# Design review: a nanobody against a Blastopirellula guanylyltransferase

This site asks a binder to cover a largely nonpolar surface while accommodating an acidic side chain near one end. The surface consists of a short helix and its flanking loops, one of them rich in proline, on the probable molybdenum cofactor guanylyltransferase from Blastopirellula. All structures and binding outcomes here are a model's predictions, and none has been measured in an experiment.

Target sequence: MQSPIPQSAAIILCGGQSRRMGAEKASLAFGAETLLSRIARIVSPVVTETIIVAAPQQTLPKFSVDVRVVYDETPGLGPLEGVRCGLDSVGPGVDRALVCGCDTPLITTEAVRILFEKLDDLCDAAVTADIERMHPTFGVYRVHAAGVAARQLLAGERSLHGFVRHLSITAVSPAELGGDQLLHNVNTPEEYASALLAAGLPPAEFPPPSAP

Starting nanobody: QVQLVESGGGLVQPGGSLRLSCAASGFNYDSIYNIFMGWFRQAPGQGLEAVAAIVEKSGKIYYADSVKGRFTISRDNSKNTLYLQMNSLRAEDTAVYYCAALVLRIENPWLVEYYWGQGTLVTVSS

Numbering runs sequentially along each chain and follows no antibody scheme.

In the starting design, the binder's CDR1 meets target Glu190, Ala193 and Ser194. CDR3 reaches from the start of the helix, at target Pro189, to the loop beyond it, and framework and CDR side chains gather around target Leu197. Each mutant is made from, and compared with, the current lead, which at first is the starting design.

## Around the start of the target helix

W110F ranks worse than the current lead. Binder Trp110, in CDR3, lies against target Leu28, Asn187, Thr188, Pro189 and Tyr192, whereas the model cannot place the phenylalanine mutant reliably. The replacement is still aromatic, so the size or shape of the indole probably matters.

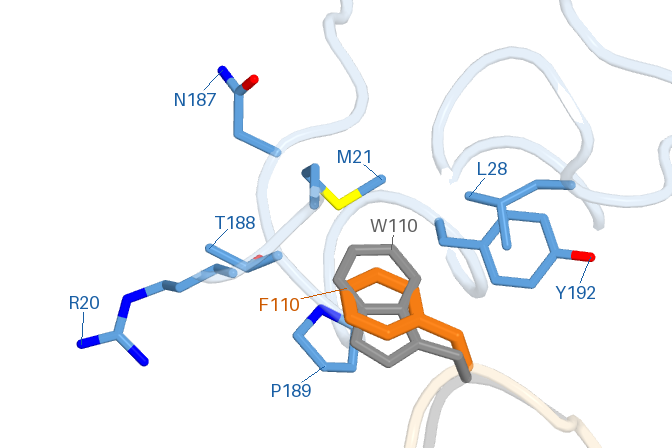
W110F is shown beside target Leu28, Asn187, Thr188, Pro189 and Tyr192, with the old side chain gray, the new one orange and target residues blue. Only one of the repeated predictions is pictured each time, with dashes for its possible hydrogen bonds; the text goes by what most predictions agree on, which may be fewer bonds.

F36M comes out far behind in the prediction. Binder Phe36, in CDR1, rests on target Glu190, Ala193 and Ser194, and with methionine no dependable binding arrangement emerges. Small side chains such as alanine and serine leave a shallow patch on a helix, which a flat ring may cover better than a flexible chain.

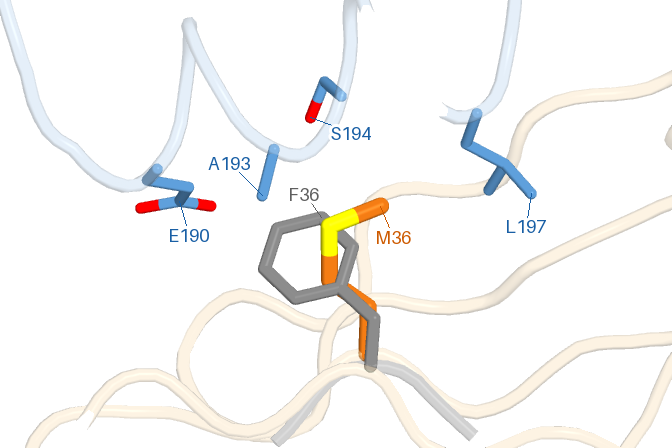
F36M is shown with target Glu190, Ala193, Ser194 and Leu197.

P109F is predicted to be severely damaging. Binder Pro109 touches target Pro189, while the mutant's placement is uncertain. Proline restricts the backbone just before binder Trp110, so the replacement may loosen that part of CDR3, add bulk that does not fit, or both.

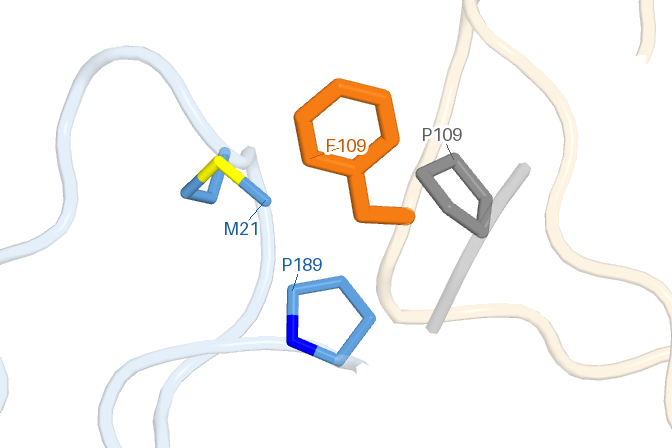
P109F appears near target Met21 and Pro189.

W110M + V112W is much less likely to bind, by the model. It removes the indole from the start of the helix and introduces one where binder Val112 meets target Tyr192, Ala193 and Leu196. No trustworthy complex results. Lost coverage and new crowding are both plausible, but their effects cannot be separated.

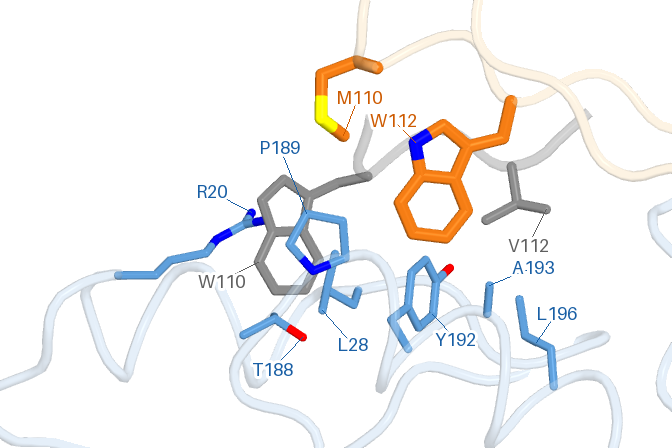
W110M + V112W is laid onto the earlier design's pose, near target Leu28, Pro189, Tyr192, Ala193 and Leu196.

W110L ranks far worse. The broad contact of binder Trp110 gives way to an unresolved interface. Leucine is nonpolar but smaller and not flat, which suggests that hydrophobicity alone is insufficient here.

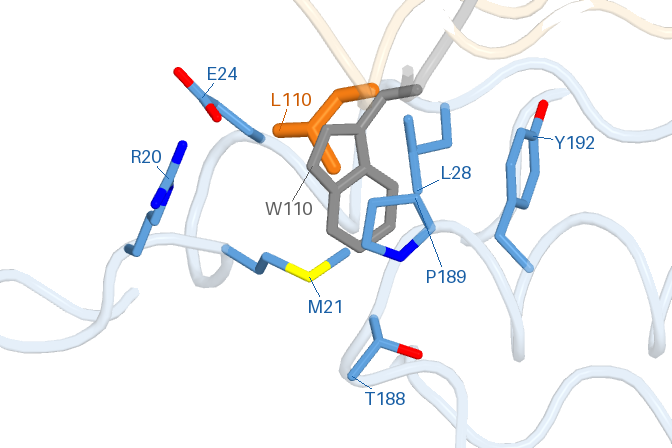
W110L is drawn among target Met21, Leu28, Thr188, Pro189 and Tyr192.

Y33H + W110Y is expected to reduce affinity. In the current lead, binder Tyr33 lies against target Glu190 and hydrogen-bonds to it; the mutant's contacts cannot be assigned with confidence. Histidine has a shorter reach than tyrosine, and tyrosine offers less ring surface than tryptophan, so either replacement could be responsible.

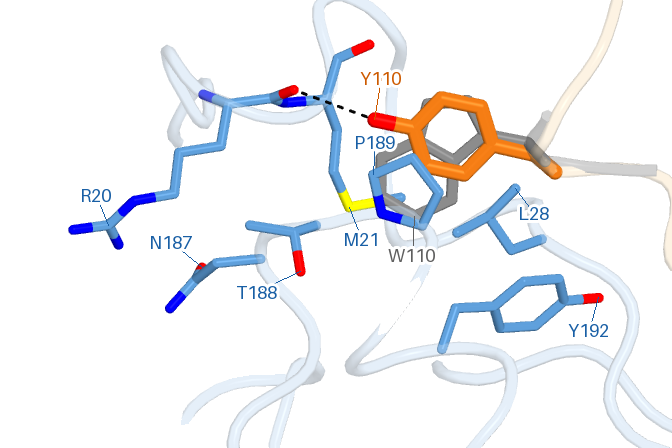
The W110Y replacement is shown with target Leu28, Asn187, Thr188, Pro189 and Tyr192.

## The helix face and the binder loops around it

Y62G + L104I comes out behind in the prediction. Binder Tyr62, in CDR2, contacts target Leu197, and binder Leu104, in CDR3, contacts target Pro189 and Ala193. The model leaves the mutant's docking in doubt. Glycine removes a side chain and isoleucine moves a branch toward the backbone, and either could disturb the fit along the helix.

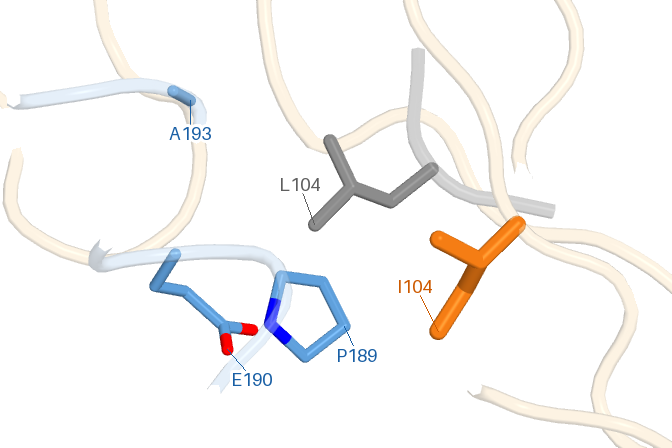
The L104I replacement appears beside target Pro189, Glu190 and Ala193.

I106R is predicted to be strongly damaging. Binder Ile106 has no consistent contact with the target, and the arginine mutant has no reliable placement, so contacts do not explain the result. An effect on the shape of CDR3 is one possibility.

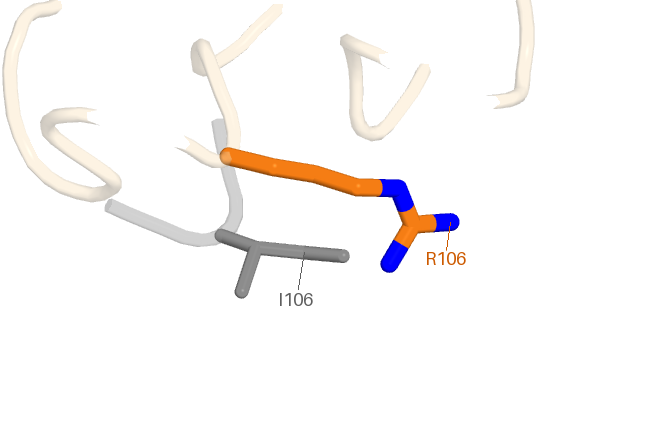
I106R is laid onto the earlier design's pose, with no target residue close enough to be drawn.

With F36N, predicted affinity falls sharply. A small polar amide replaces the ring covering target Glu190, Ala193 and Ser194, and the model finds no convincing complex. Taken with F36M, this points to a need for a broad, rigid, nonpolar surface.

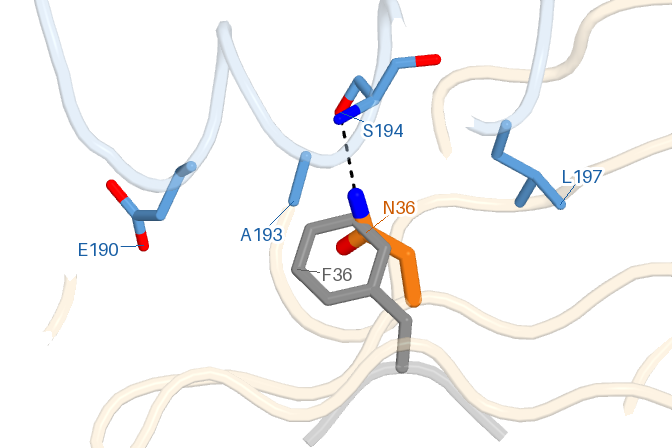
F36N is drawn with target Glu190, Ala193, Ser194 and Leu197.

V112P + Y114H ranks far worse. Binder Val112 sits on the helix, while binder Tyr114 hydrogen-bonds to the backbone of target Leu201 and lies along Leu201, Pro202 and Pro203. The new contacts are uncertain. Proline could distort CDR3 and histidine could cover the target loop less well, but neither is tested alone.

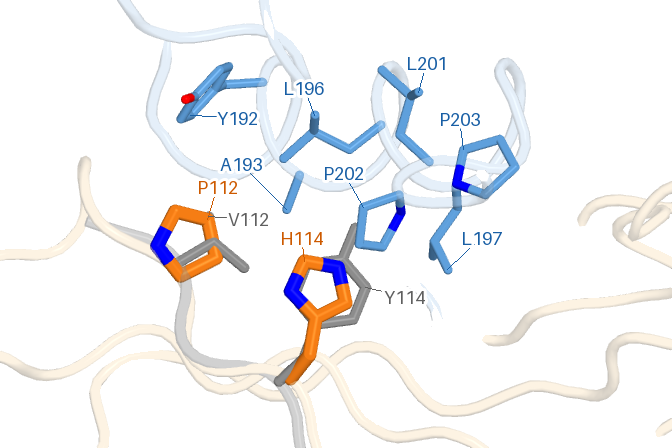
V112P + Y114H is shown with target Tyr192, Ala193, Leu196, Leu201, Pro202 and Pro203.

D30E + V112I ranks better and becomes the current lead, with both replacements carried forward. Binder position 30 makes no persistent target contact as either acid. Binder Ile112 keeps the contacts with target Tyr192 and Ala193 but loses Leu196, and binder Phe40 no longer touches target Gly200. The slightly larger isoleucine may fit the helix more closely, although the contacts show no obvious gain and neither replacement can take sole credit.

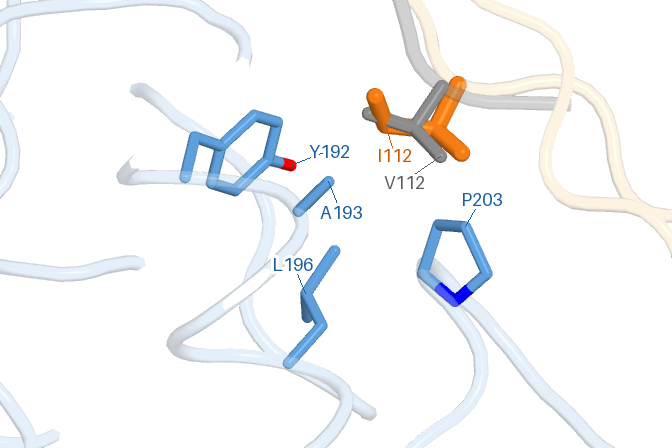
The V112I replacement is shown near target Tyr192, Ala193, Leu196 and Pro203.

## The two ends of the helix and the adjoining loops

N34H is less likely to bind than the current lead, by the model. Binder Asn34 only grazes target Glu190, and histidine makes no lasting target contact. Binder Ala50 also loses contact with target Leu197, so the larger ring may shift how the nanobody sits.

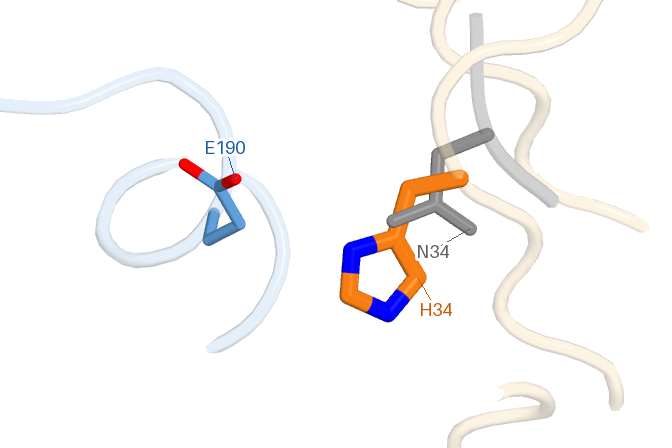
N34H is drawn with target Glu190.

Y114I is predicted to be tolerated, ranking about level with the current lead, and is not carried forward. Isoleucine gives up the hydrogen bond to target Leu201 and the contact with Pro202, keeps Pro203 and reaches Phe206. Binder Leu48 and Trp116 both lose target Phe206, but Leu48 gains target Pro208, and binder Tyr98 touches target Pro209 and hydrogen-bonds to its backbone. This loop appears to accept alternative packing arrangements, with gains offsetting losses.

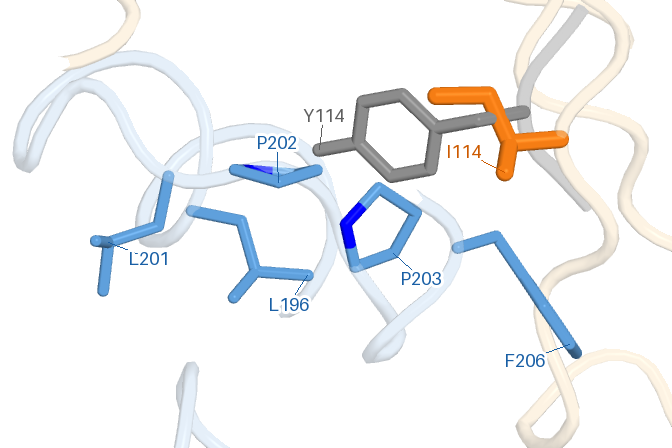
Y114I appears beside target Leu196, Leu201, Pro202, Pro203 and Phe206.

S31L + I112V comes out behind in the prediction. Neither serine nor leucine at binder position 31 engages the target consistently. Binder Val112 keeps target Tyr192 and exchanges Ala193 for Leu196, while binder Asn34 gains a hydrogen bond to target Glu190. The outcome fits a preference for isoleucine at position 112, though S31L could also account for the decline.

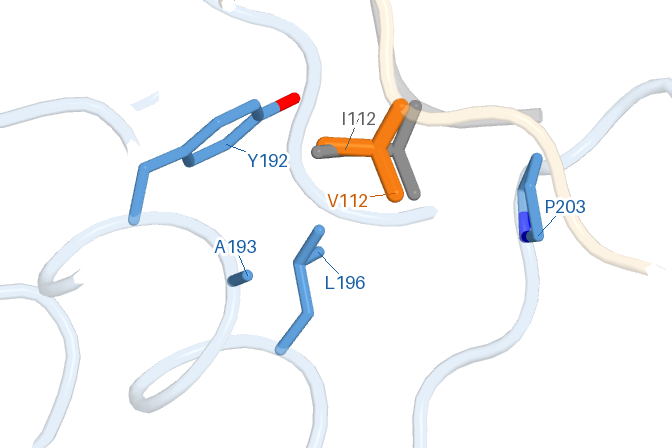
The I112V replacement is shown with target Tyr192, Ala193, Leu196 and Pro203.

W110Q is expected to reduce affinity. In the current lead, binder Trp110 spans target Met21, Leu28, Asn187, Thr188, Pro189 and Tyr192, whereas glutamine merely brushes Arg20 and Pro189. Binder Tyr33 also loses its hold on target Glu190, and binder Ala50 leaves target Leu197. A new hydrogen bond from binder Asn34 to Glu190, and new contacts from binder Phe40 to target Pro202 and Pro203, apparently do not compensate. The indole probably helps to seat the whole nanobody.

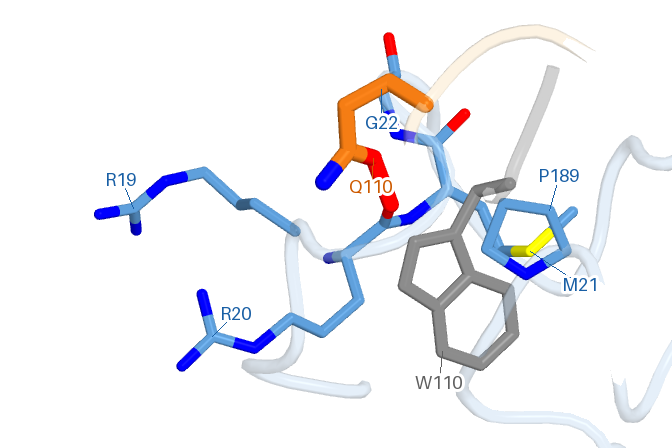
W110Q is shown with the old binder laid onto the new pose, near target Arg19, Arg20, Met21, Gly22 and Pro189.

Y33R is predicted to be advantageous and becomes the current lead. Where tyrosine offers a neutral hydrogen bond to target Glu190, binder Arg33 forms a salt bridge and also rests on target Pro189. Arginine plausibly suits this spot because it pairs a positive charge with a long chain that can pack. Binder Asn34 now lies against Glu190 and hydrogen-bonds to it as well, but that bond also appears in mutants that rank worse, so it does not ensure a gain.

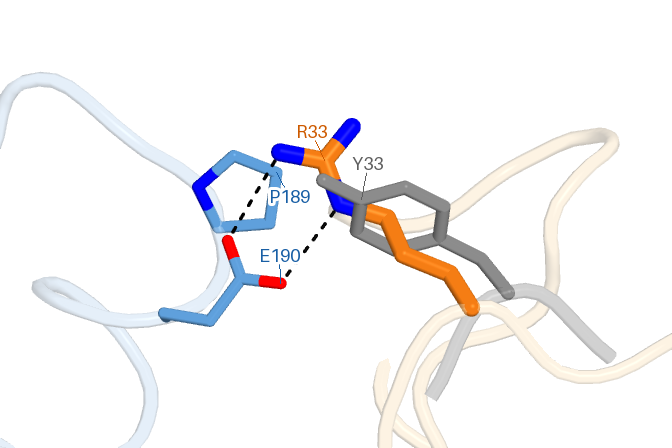
Y33R is drawn beside target Pro189 and Glu190.

## The whole interface

The best design overall carries D30E + Y33R + V112I. It ranks far better than the starting design, and its interface is predicted with moderate confidence.

Final nanobody: QVQLVESGGGLVQPGGSLRLSCAASGFNYESIRNIFMGWFRQAPGQGLEAVAAIVEKSGKIYYADSVKGRFTISRDNSKNTLYLQMNSLRAEDTAVYYCAALVLRIENPWLIEYYWGQGTLVTVSS

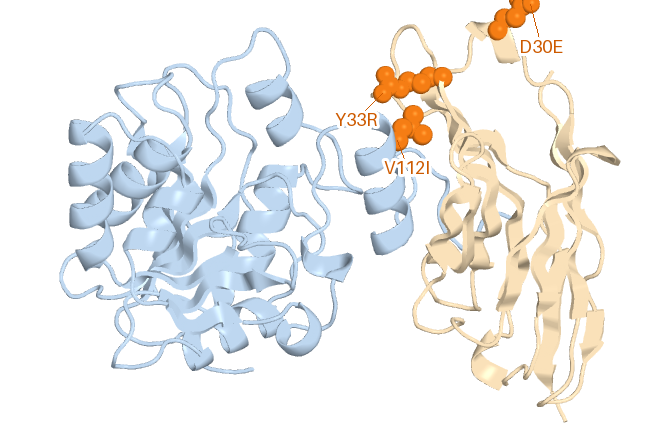
The final complex shows the target in pale blue and the binder in pale orange, with side chains that differ from the start as orange spheres.

The predictions favor broad aromatic coverage of the helix. Tryptophan at binder position 110 wraps around target Pro189 and Tyr192 and outranks every smaller side chain tried, whether aromatic, aliphatic or polar. Phenylalanine is preferred at binder position 36, over target Ala193 and Ser194, and proline at position 109. Position 112 appears to suit a branched aliphatic residue, probably isoleucine, though all its evidence comes from paired replacements. Binder Phe40, Ala50, Ala53 and Leu102 enclose target Leu197 in a nonpolar cluster that remains untested.

At target Glu190, the predictions favor a positive partner, arginine at binder position 33, with asparagine retained beside it. Binder position 114 offers some freedom, accepting tyrosine or isoleucine against the proline-rich loop. The changes to avoid, by the model, are shrinking binder Trp110, removing the ring of Phe36, putting a bulky ring in place of Pro109, and introducing arginine at Ile106, a CDR3 position that is sensitive even without a steady target contact.